# Reading side-chain swaps in a minibinder against haloacid dehalogenase

The starting design is a 67-residue minibinder, with an N-terminal loop followed by three helices, modelled against a haloacid dehalogenase from the Terrabacteria group.

Target: MPGLSYARPEGAALIPDTINTILLDAGDTLIAYRRPLRILLQDFFIEQNEIVRRDQIAEGLDAVNSRYRAMMGQVRSVEEERRMWLEVARDLLDILIPRRRDLYVQLGRWFGEGWKLMKVFRDVRPALRQLRLNGYRLAVVSNWEPSLEEVLDHLGLRFHFTTVVTSSVEGIAKPDPRLFEIALERCGVLAAEAVSVGDDVERDVDAAAKAGLLGILLDRFDDHPDYRPRVESLAELVERLPARIPQPRSNV

Starting design: MPFGHLSLEEMAERHRSKLAAFVARNSDLGARLEFIEGSMRRLRPLISDEAELARYRADFLRIVRRR

The two are predicted to dock like this:
Amino acid sequence: MPGLSYARPEGAALIPDTINTILLDAGDTLIAYRRPLRILLQDFFIEQNEIVRRDQIAEGLDAVNSRYRAMMGQVRSVEEERRMWLEVARDLLDILIPRRRDLYVQLGRWFGEGWKLMKVFRDVRPALRQLRLNGYRLAVVSNWEPSLEEVLDHLGLRFHFTTVVTSSVEGIAKPDPRLFEIALERCGVLAAEAVSVGDDVERDVDAAAKAGLLGILLDRFDDHPDYRPRVESLAELVERLPARIPQPRSNV
Amino acid sequence: MPFGHLSLEEMAERHRSKLAAFVARNSDLGARLEFIEGSMRRLRPLISDEAELARYRADFLRIVRRR
């Protein structure tokens, strides 16, 4: 009987009461570009007195994407990431405005200061605050460059999380379940005590299940209306994860 | 961050496209209006300004009413 909670609707009791830890994706879950990247780049060029069309910028980004992803798979530190951004900047300038290759340091820095390009979803700050007040431990598990922790810090989110696990630092990317196993170890919790929350079925839900975690789909677009368990926002996630009754932990 | 991720603005436009597709497949006004309310609920985390939300709602209602 789900009636251990007298006030909850029947559908709201989908999450086991053994859960004490929430692993969150970053991209499209906590943060997103504040405007299309092609528009942000156009603004950068305008500040340098250059006019580059948005369709040209989009094509340039597409053209460098394959090499960027290969480099991201090789970088393990913020220092290596800074060098990667200089190479990405050079590649992009060679395509878009080769007479202005002189801008590669400025553009590389611009990419490396990702917190200036991002915005936090409106539901994130209230949700993270309330989940912590409800007694849940939070962590980030993301396919991201090593600088994600720095990005979250500048956006005022880092302090919510016990750990921030990134694919680049670990050399392991979602959907490989080992990335979740690393996050569990750093949180000091069992897979049965944790949920994974993210917007991608394969990377955030199915991969977490292979590591023994419950996966919850964050379906902001209603692309998967029949998927369970599923929430449409982080505000709904908070509703599904009410205040924990403090329980003694097993001595490990 | 991967270059292919959507911005908040692009995410909001995706909701408009889904409404247009739903309207193309469904002529029932009640169902269409319910779809709008669901879309507005999902848009709220993406939009920081109440005036902007109102403009999206008005635009969505225009899409529904033209059919």
């Amino acid at each position: 009987m789900p009636g251990l909670s007298y006030a909850r609707p029947e559908g709201a009791a989908l999450i086991p009461d053994t859960i004490n830890t929430i692993l969150l994706d970053a991209g499209d879950t906590l943060i997103a570009y504040r405007r299309p990247l092609r528009i942000l780049l156009q603004d950068f060029f305008i500040e340098q007195n250059e006019i580059v069309r948005r369709d040209q910028i989009a094509e340039g980004l597409d053209a460098v994407n394959s090499r960027y992803r290969a480099m991201m798979g090789q970088v393990r530190s913020v220092e290596e990431e800074r060098r990667m951004w200089l190479e990405v900047a050079r590649d992009l300038l060679d395509i878009l405005i080769p007479r202005r290759r002189d801008l590669y340091v400025q553009l590389g820095r611009w990419f490396g200061e990702g917190w200036k390009l991002m915005k936090v979803f409106r539901d994130v700050r209230p949700a993270l605050r309330q989940l912590r007040l409800n007694g849940y431990r939070l962590a980030v598990v993301s396919n991201w460059e090593p600088s994600l922790e720095e990005v979250l810090d500048h956006l005022g989110l880092r302090f919510h999380f016990t750990t921030v696990v990134t694919s680049s630092v670990e050399g392991i990317a979602k959907p490989d379940p080992r990335l979740f196993e690393i996050a569990l170890e750093r949180c000091g919790v069992l897979a049965a005590e944790a949920v994974s929350v993210g917007d991608d079925v394969e990377r955030d839900v199915d991969a977490a299940a292979k590591a023994g975690l419950l996966g919850i789909l964050l379906d902001r677009f209603d692309d998967h209306p029949d998927y369970r368990p599923r929430v449409e926002s982080l505000a709904e996630l908070v509703e599904r994860l009410p205040a924990r009754i403090p329980q003694p932990r097993s001595n490990v | 961050m991967p270059f292919g991720h959507l911005s908040l603005e692009e995410m909001a436009e995706r909701h408009r496209s889904k409404l247009a597709a739903f309207v193309a497949r469904n002529s029932d006004l009640g169902a269409r209006l319910e779809f709008i309310e669901g879309s507005m609920r999902r848009l709220r985390p993406l939009i920081s300004d109440e005036a902007e939300l109102a403009r999206y709602r008005a635009d969505f209602l225009r899409i529904v009413r033209r059919r």

Nothing here is measured: the structures are predicted, and each effect comes from comparing one computed interface with another.

The binder's opening loop lies along target Y33, and its F3 sits among target L37, L61, Y68, W85 and F111. Helix 1 runs past target P36, F121 and F221, with salt bridges to target R38 and D223. Helix 2 pairs with target D222 and E232, then meets target R122 and D123 at its far end.

Each mutant is compared with the parent sequence, meaning the best design up to that point.

## M11S

What happens when M11, in binder helix 1, becomes serine?

Result: The mutant is predicted to bind far worse, and the parent stays. Methionine rests against target D28, F121 and F221, whereas with serine the binder cannot be placed reliably. A short polar side chain probably leaves that aromatic surface uncovered.

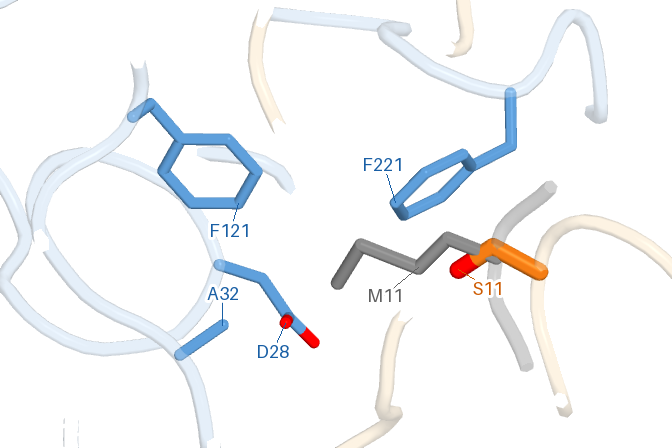
M11S beside target D28, A32, F121 and F221, with the old side chain gray, the new one orange and target residues blue. These views use one predicted model apiece and draw its polar contacts as dashes; some don't hold up in repeat predictions, and the text doesn't count them.

## R44Y

How does tyrosine fare in place of R44, in binder helix 2?

Result: Predicted affinity rises sharply, and R44Y joins the parent sequence. The arginine holds a positive charge close to target R122. Tyrosine instead lies against R122 and hydrogen-bonds to it, so a likely repulsion gives way to an attraction. Some contacts of binder H5 and H15 are lost, apparently at an affordable cost.

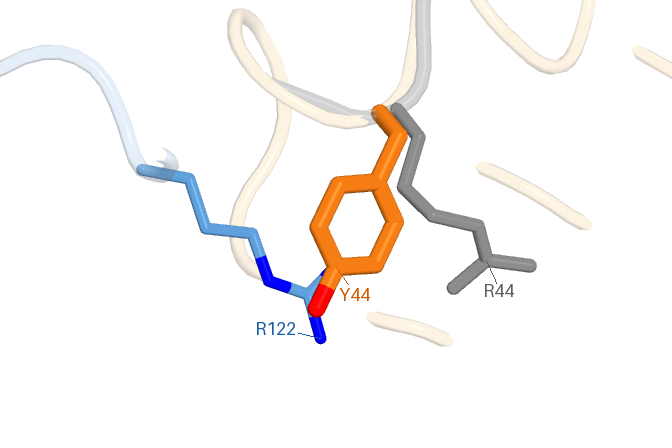
R44Y beside target R122.

## S7G/P45K

What if the binder takes glycine at loop position 7 and lysine at position 45 in helix 2?

Result: This pair ranks far worse and is dropped. In the parent, S7 touches target Y33, R35 and P36, while P45 meets target R122 and D123. The mutant has no dependable docking arrangement. Glycine may loosen the loop and lysine may crowd its site, but their effects cannot be separated.

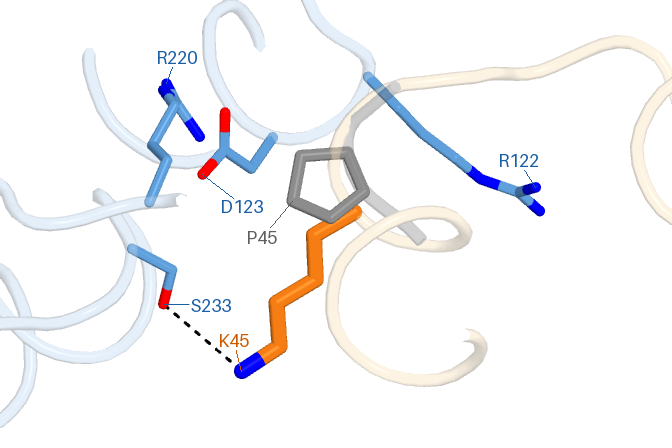
P45K with target R122, D123, R220 and S233.

## L53I

Does it matter if L53, in binder helix 3, becomes its isomer isoleucine?

Result: L53I is expected to be a weaker binder, so leucine stays. Both residues only graze target R122, and the small shifts elsewhere offer no clear explanation. Isoleucine branches close to the backbone, which may suit this helix less well.

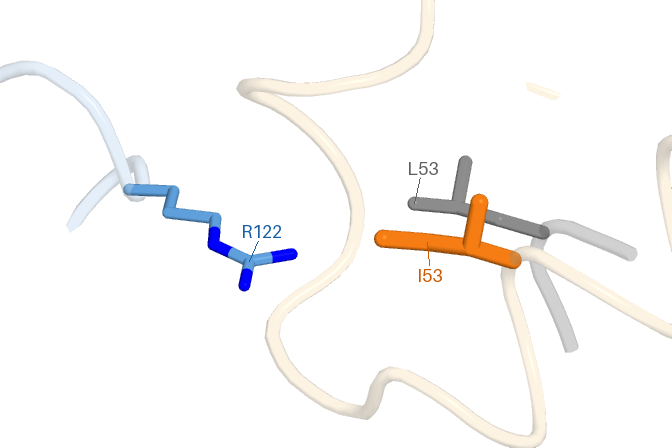
L53I near target R122.

## S48K

What does lysine do at position 48, in the loop after binder helix 2?

Result: Predicted affinity falls steeply, and the swap is discarded. Serine and lysine alike only brush target K119 and R122. Adding a positive charge near these basic residues is plausibly unfavorable, and binder R42 also ends up near the like charge of target R230.

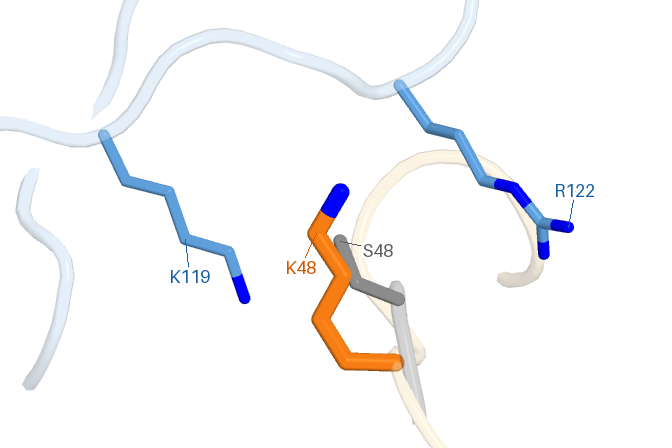
S48K near target K119 and R122.

## L53S

How does the binder respond to a small, polar serine at position 53?

Result: It is predicted to bind far worse, and the parent is kept. No convincing bound arrangement emerges, although leucine hardly reaches target R122. Together with L53I, this suggests that leucine's size and shape support the binder's own fold.

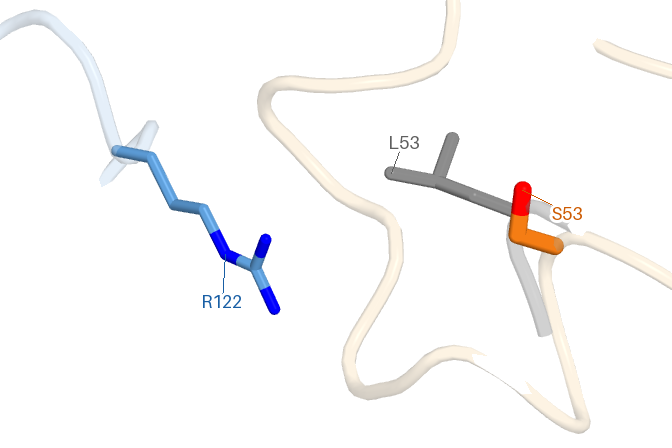
L53S near target R122.

## P45A

What follows from replacing P45, late in binder helix 2, with alanine?

Result: The swap is predicted to be beneficial and is carried forward. Proline makes a backbone hydrogen bond with target R122 and touches target D123. Alanine keeps these contacts and also bonds to the D123 backbone. Unlike proline, it has a backbone NH to donate, and it adds little bulk, which may let the chains fit more closely.

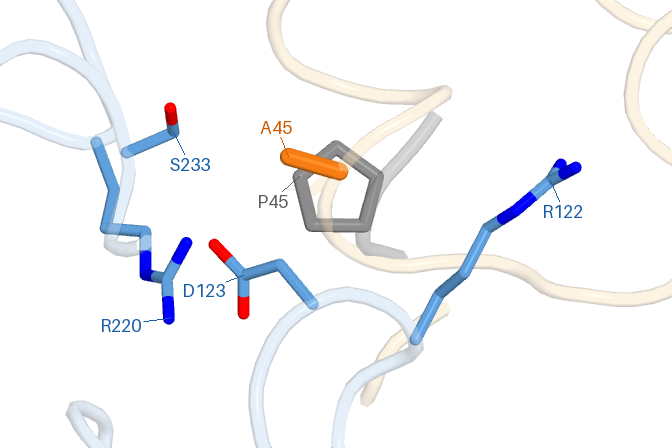
P45A with target R122, D123, R220 and S233.

## I36F/L46I

What about phenylalanine at 36 together with isoleucine at 46, both in binder helix 2?

Result: The mutant is expected to be a stronger binder, and both swaps enter the parent. The contacts do not reveal why. Position 36 has no persistent contact with the target before or after. Like leucine, I46 lies against target F121 and R220 and shares a backbone hydrogen bond with target R122. Better packing within the binder is one possibility.

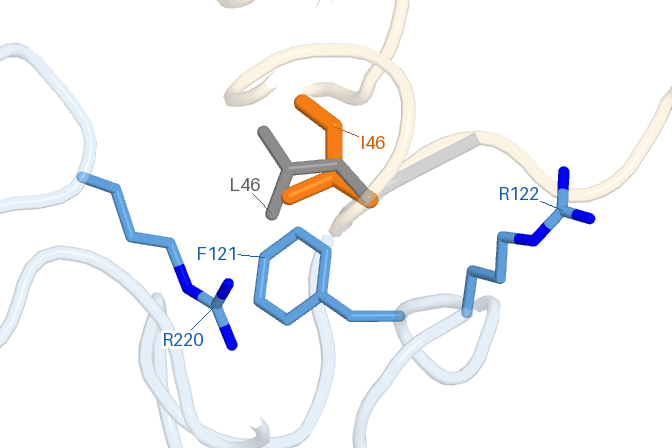
L46I with target F121, R122 and R220.

## P2Y

What changes when P2, in the binder's opening loop, becomes tyrosine?

Result: The swap is predicted to be neutral, so proline remains. Y2 keeps the backbone hydrogen bond to target Y33 and adds another to target Y68, but binder M1 loses its bond to Y33. The gain and loss may cancel.

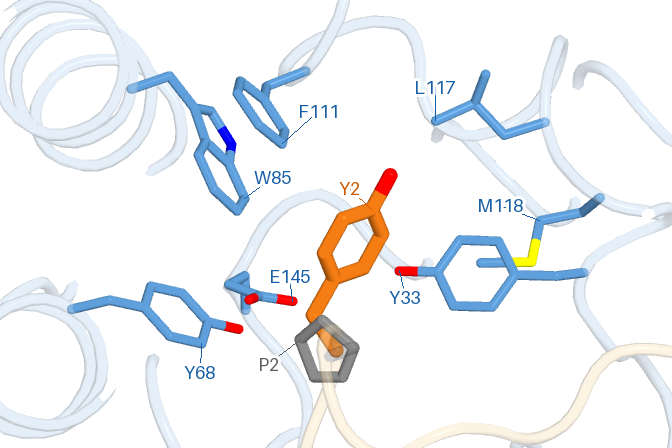
P2Y among target residues including Y33, Y68, W85 and M118.

## M11G/I47Q

How does the binder fare with glycine at 11 in helix 1 and glutamine at 47, just past helix 2?

Result: The pair ranks worse and is set aside. Glycine gives up methionine's contacts with target F121 and R220 and scarcely reaches target F221. Q47 preserves the backbone hydrogen bond to target R122. Given M11S, the missing methionine is the likelier cause, though glutamine is not tested alone.

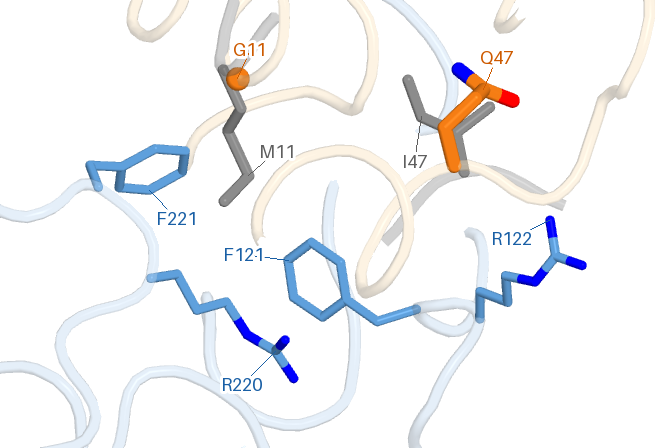
M11G and I47Q with target F121, R122, R220 and F221.

## F3I/L8D

What if binder F3, in the opening loop, becomes isoleucine while L8, in helix 1, becomes aspartate?

Result: Predicted affinity falls, and neither swap is kept. I3 stays in the hydrophobic pocket but no longer reaches target F111. D8 gains a salt bridge with target K119, while losing leucine's contact with target F121 and its backbone hydrogen bond with target Y33. Either swap could be responsible, and the salt bridge does not rescue the pair.

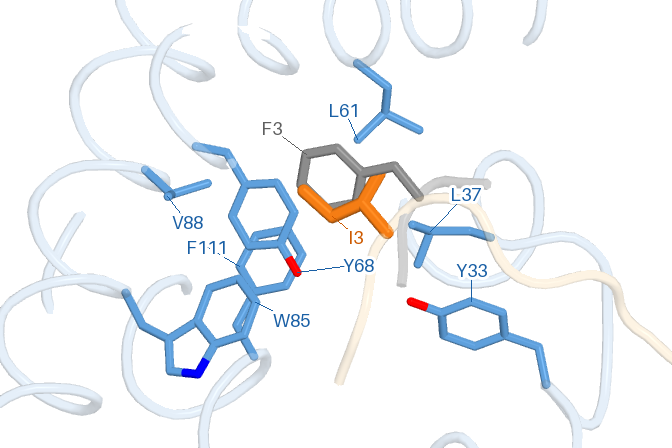
F3I among target residues including L37, L61, Y68, W85 and F111.

## K18E

What does reversing the charge of K18, in binder helix 1, do?

Result: K18E is predicted to bind worse, so lysine stays. Its salt bridge with target D223 is replaced by two negative charges side by side, the likely source of the penalty. Binder P2, H5 and L6 also lose contacts with target Y33.

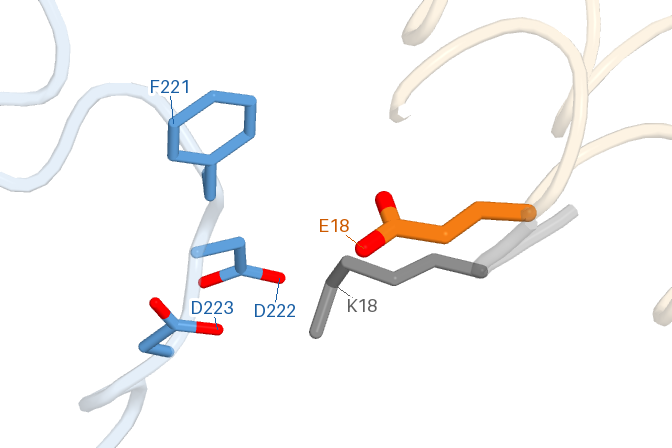
K18E with target F221, D222 and D223.

## Y44D/L53W

How do aspartate at 44 in binder helix 2 and tryptophan at 53 in helix 3 work together?

Result: The combination is predicted to be deleterious and is not adopted. D44 forms a salt bridge and a backbone hydrogen bond with target R122, but lacks tyrosine's broad contact with it. W53 has no lasting target contact, and binder I47 loses its bond to R122. Since other swaps at 53 also rank worse, aspartate cannot be blamed alone.

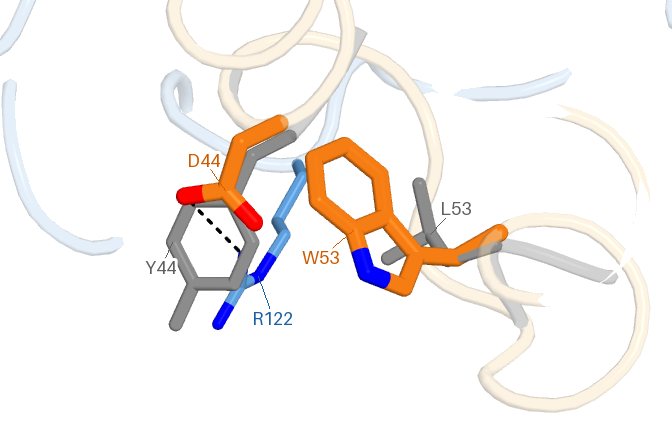
Y44D and L53W near target R122.

## M11K

What happens with lysine, long like methionine but charged, at binder position 11?

Result: This mutant is expected to be a weaker binder, and M11 is retained. Lysine still touches target F121 and F221 and forms a salt bridge with target D28. However, it loses contact with target R220, and binder L6 loses its hold on target Y33 and F221. The site seems to prefer a side chain that is both long and nonpolar.

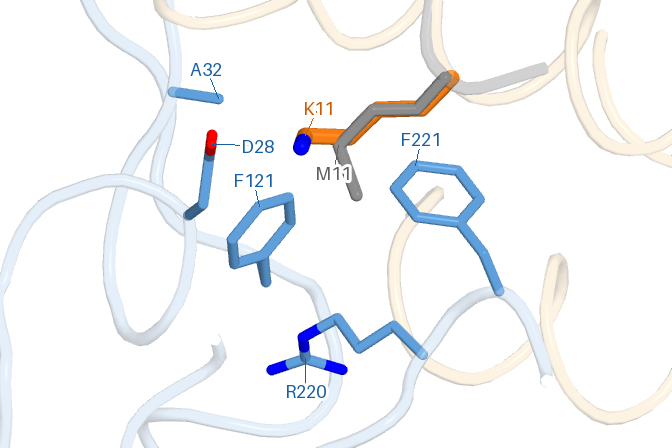
M11K with target D28, A32, F121, R220 and F221.

## E10D/I46L

What if binder E10, in helix 1, shortens to aspartate and position 46 returns to leucine?

Result: Predicted affinity is about unchanged, and the parent stands. D10 loses the salt bridge with target R38 and only skims target P36, while L46 makes the same contacts as isoleucine. Unless the swaps offset each other, the bridge is dispensable and either isomer serves at 46. That hints, without proof, that F36 drives the earlier gain.

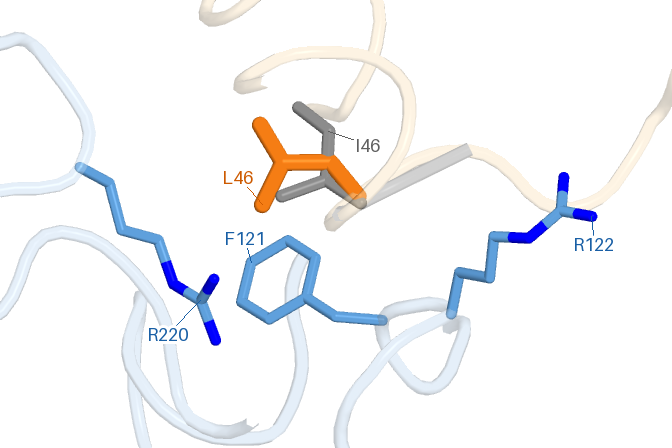
I46L with target F121, R122 and R220.

## E9D

Does shortening E9, in binder helix 1, to aspartate make a difference?

Result: The mutant ranks about level with the parent, which keeps glutamate. Both acids form a salt bridge with target R35 and touch target P36, so either length appears to fit.

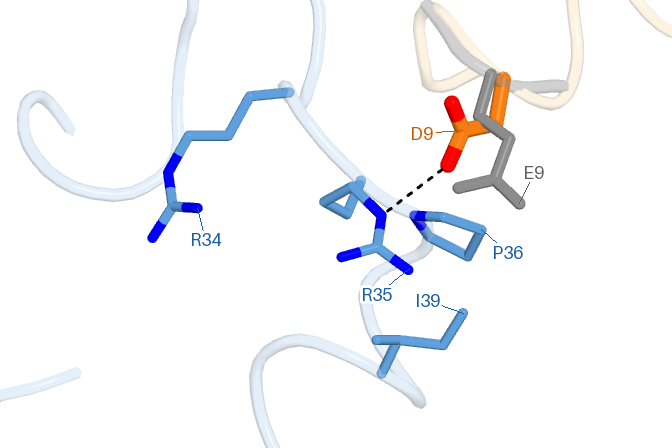
E9D with target R34, R35, P36 and I39.

## A45K

How does lysine on its own compare with alanine at binder position 45?

Result: A45K is predicted to bind worse, so alanine stays. Lysine keeps the backbone bonds with target R122 and D123 and extends to target S233 and A235. Yet binder M1 loses contacts with target Y33 and W144, and binder H15 loses its bond to target R220. The longer side chain may nudge the whole binder out of position.

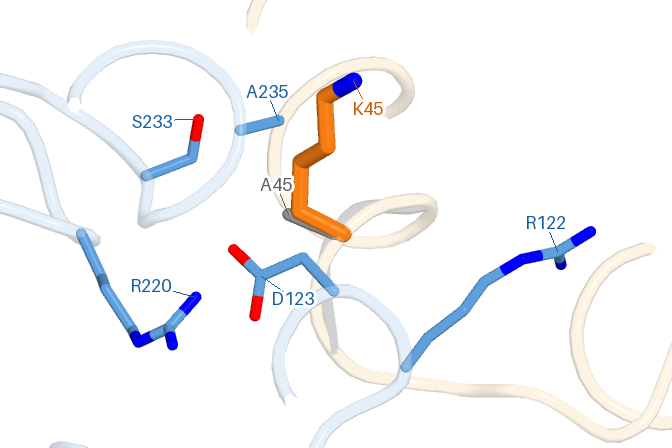
A45K with target R122, D123, R220, S233 and A235.

## R41K

What comes of exchanging R41, in binder helix 2, for lysine?

Result: The swap is predicted to be neutral and is not carried forward. The salt bridge with target E232 disappears, and lysine finds no regular partner. That bridge probably adds little, perhaps because binder R42 also pairs with E232.

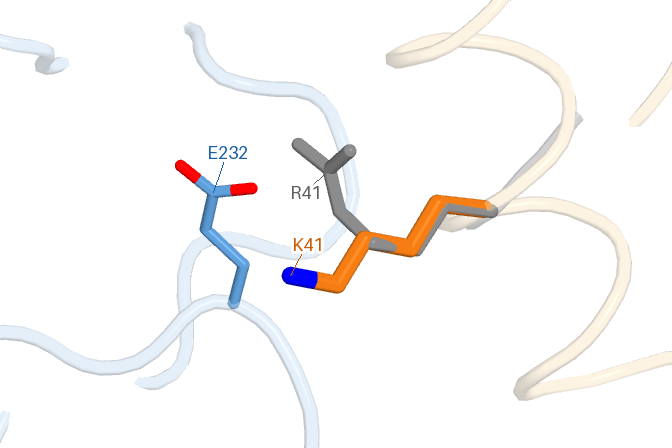
R41K near target E232.

## The final design

The best design overall carries I36F/R44Y/P45A/L46I. It is predicted to bind far better than the start, with a confidently modelled interface.

Final sequence: MPFGHLSLEEMAERHRSKLAAFVARNSDLGARLEFFEGSMRRLYAIISDEAELARYRADFLRIVRRR

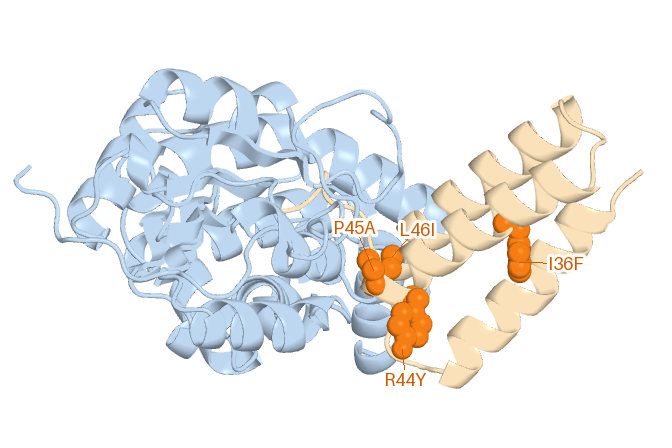
The final complex, with the target pale blue, the binder pale orange and side chains that differ from the start as orange spheres.

## What this target wants from a binder

The predictions favor a long, nonpolar side chain at binder position 11, covering target F121 and F221. They also favor keeping binder F3 in its hydrophobic pocket and L8 against target F121, although those two are only tested together.

Around target R122 and D123, the preferred binder residues are tyrosine at 44, small alanine at 45, and isoleucine or leucine at 46, with backbone hydrogen bonds from positions 45 to 47 lining this edge. Binder position 18 does better with a positive charge facing target D223. Binder L53 and possibly F36 seem to help indirectly, while positions 2, 9, 10 and 41 tolerate the swaps tried.

The models argue against arginine at binder position 44, lysine at 45 or 48, an acid at 18, and small or charged residues at 11. A new salt bridge is no guarantee of better predicted binding, particularly when it comes at the expense of close nonpolar contact.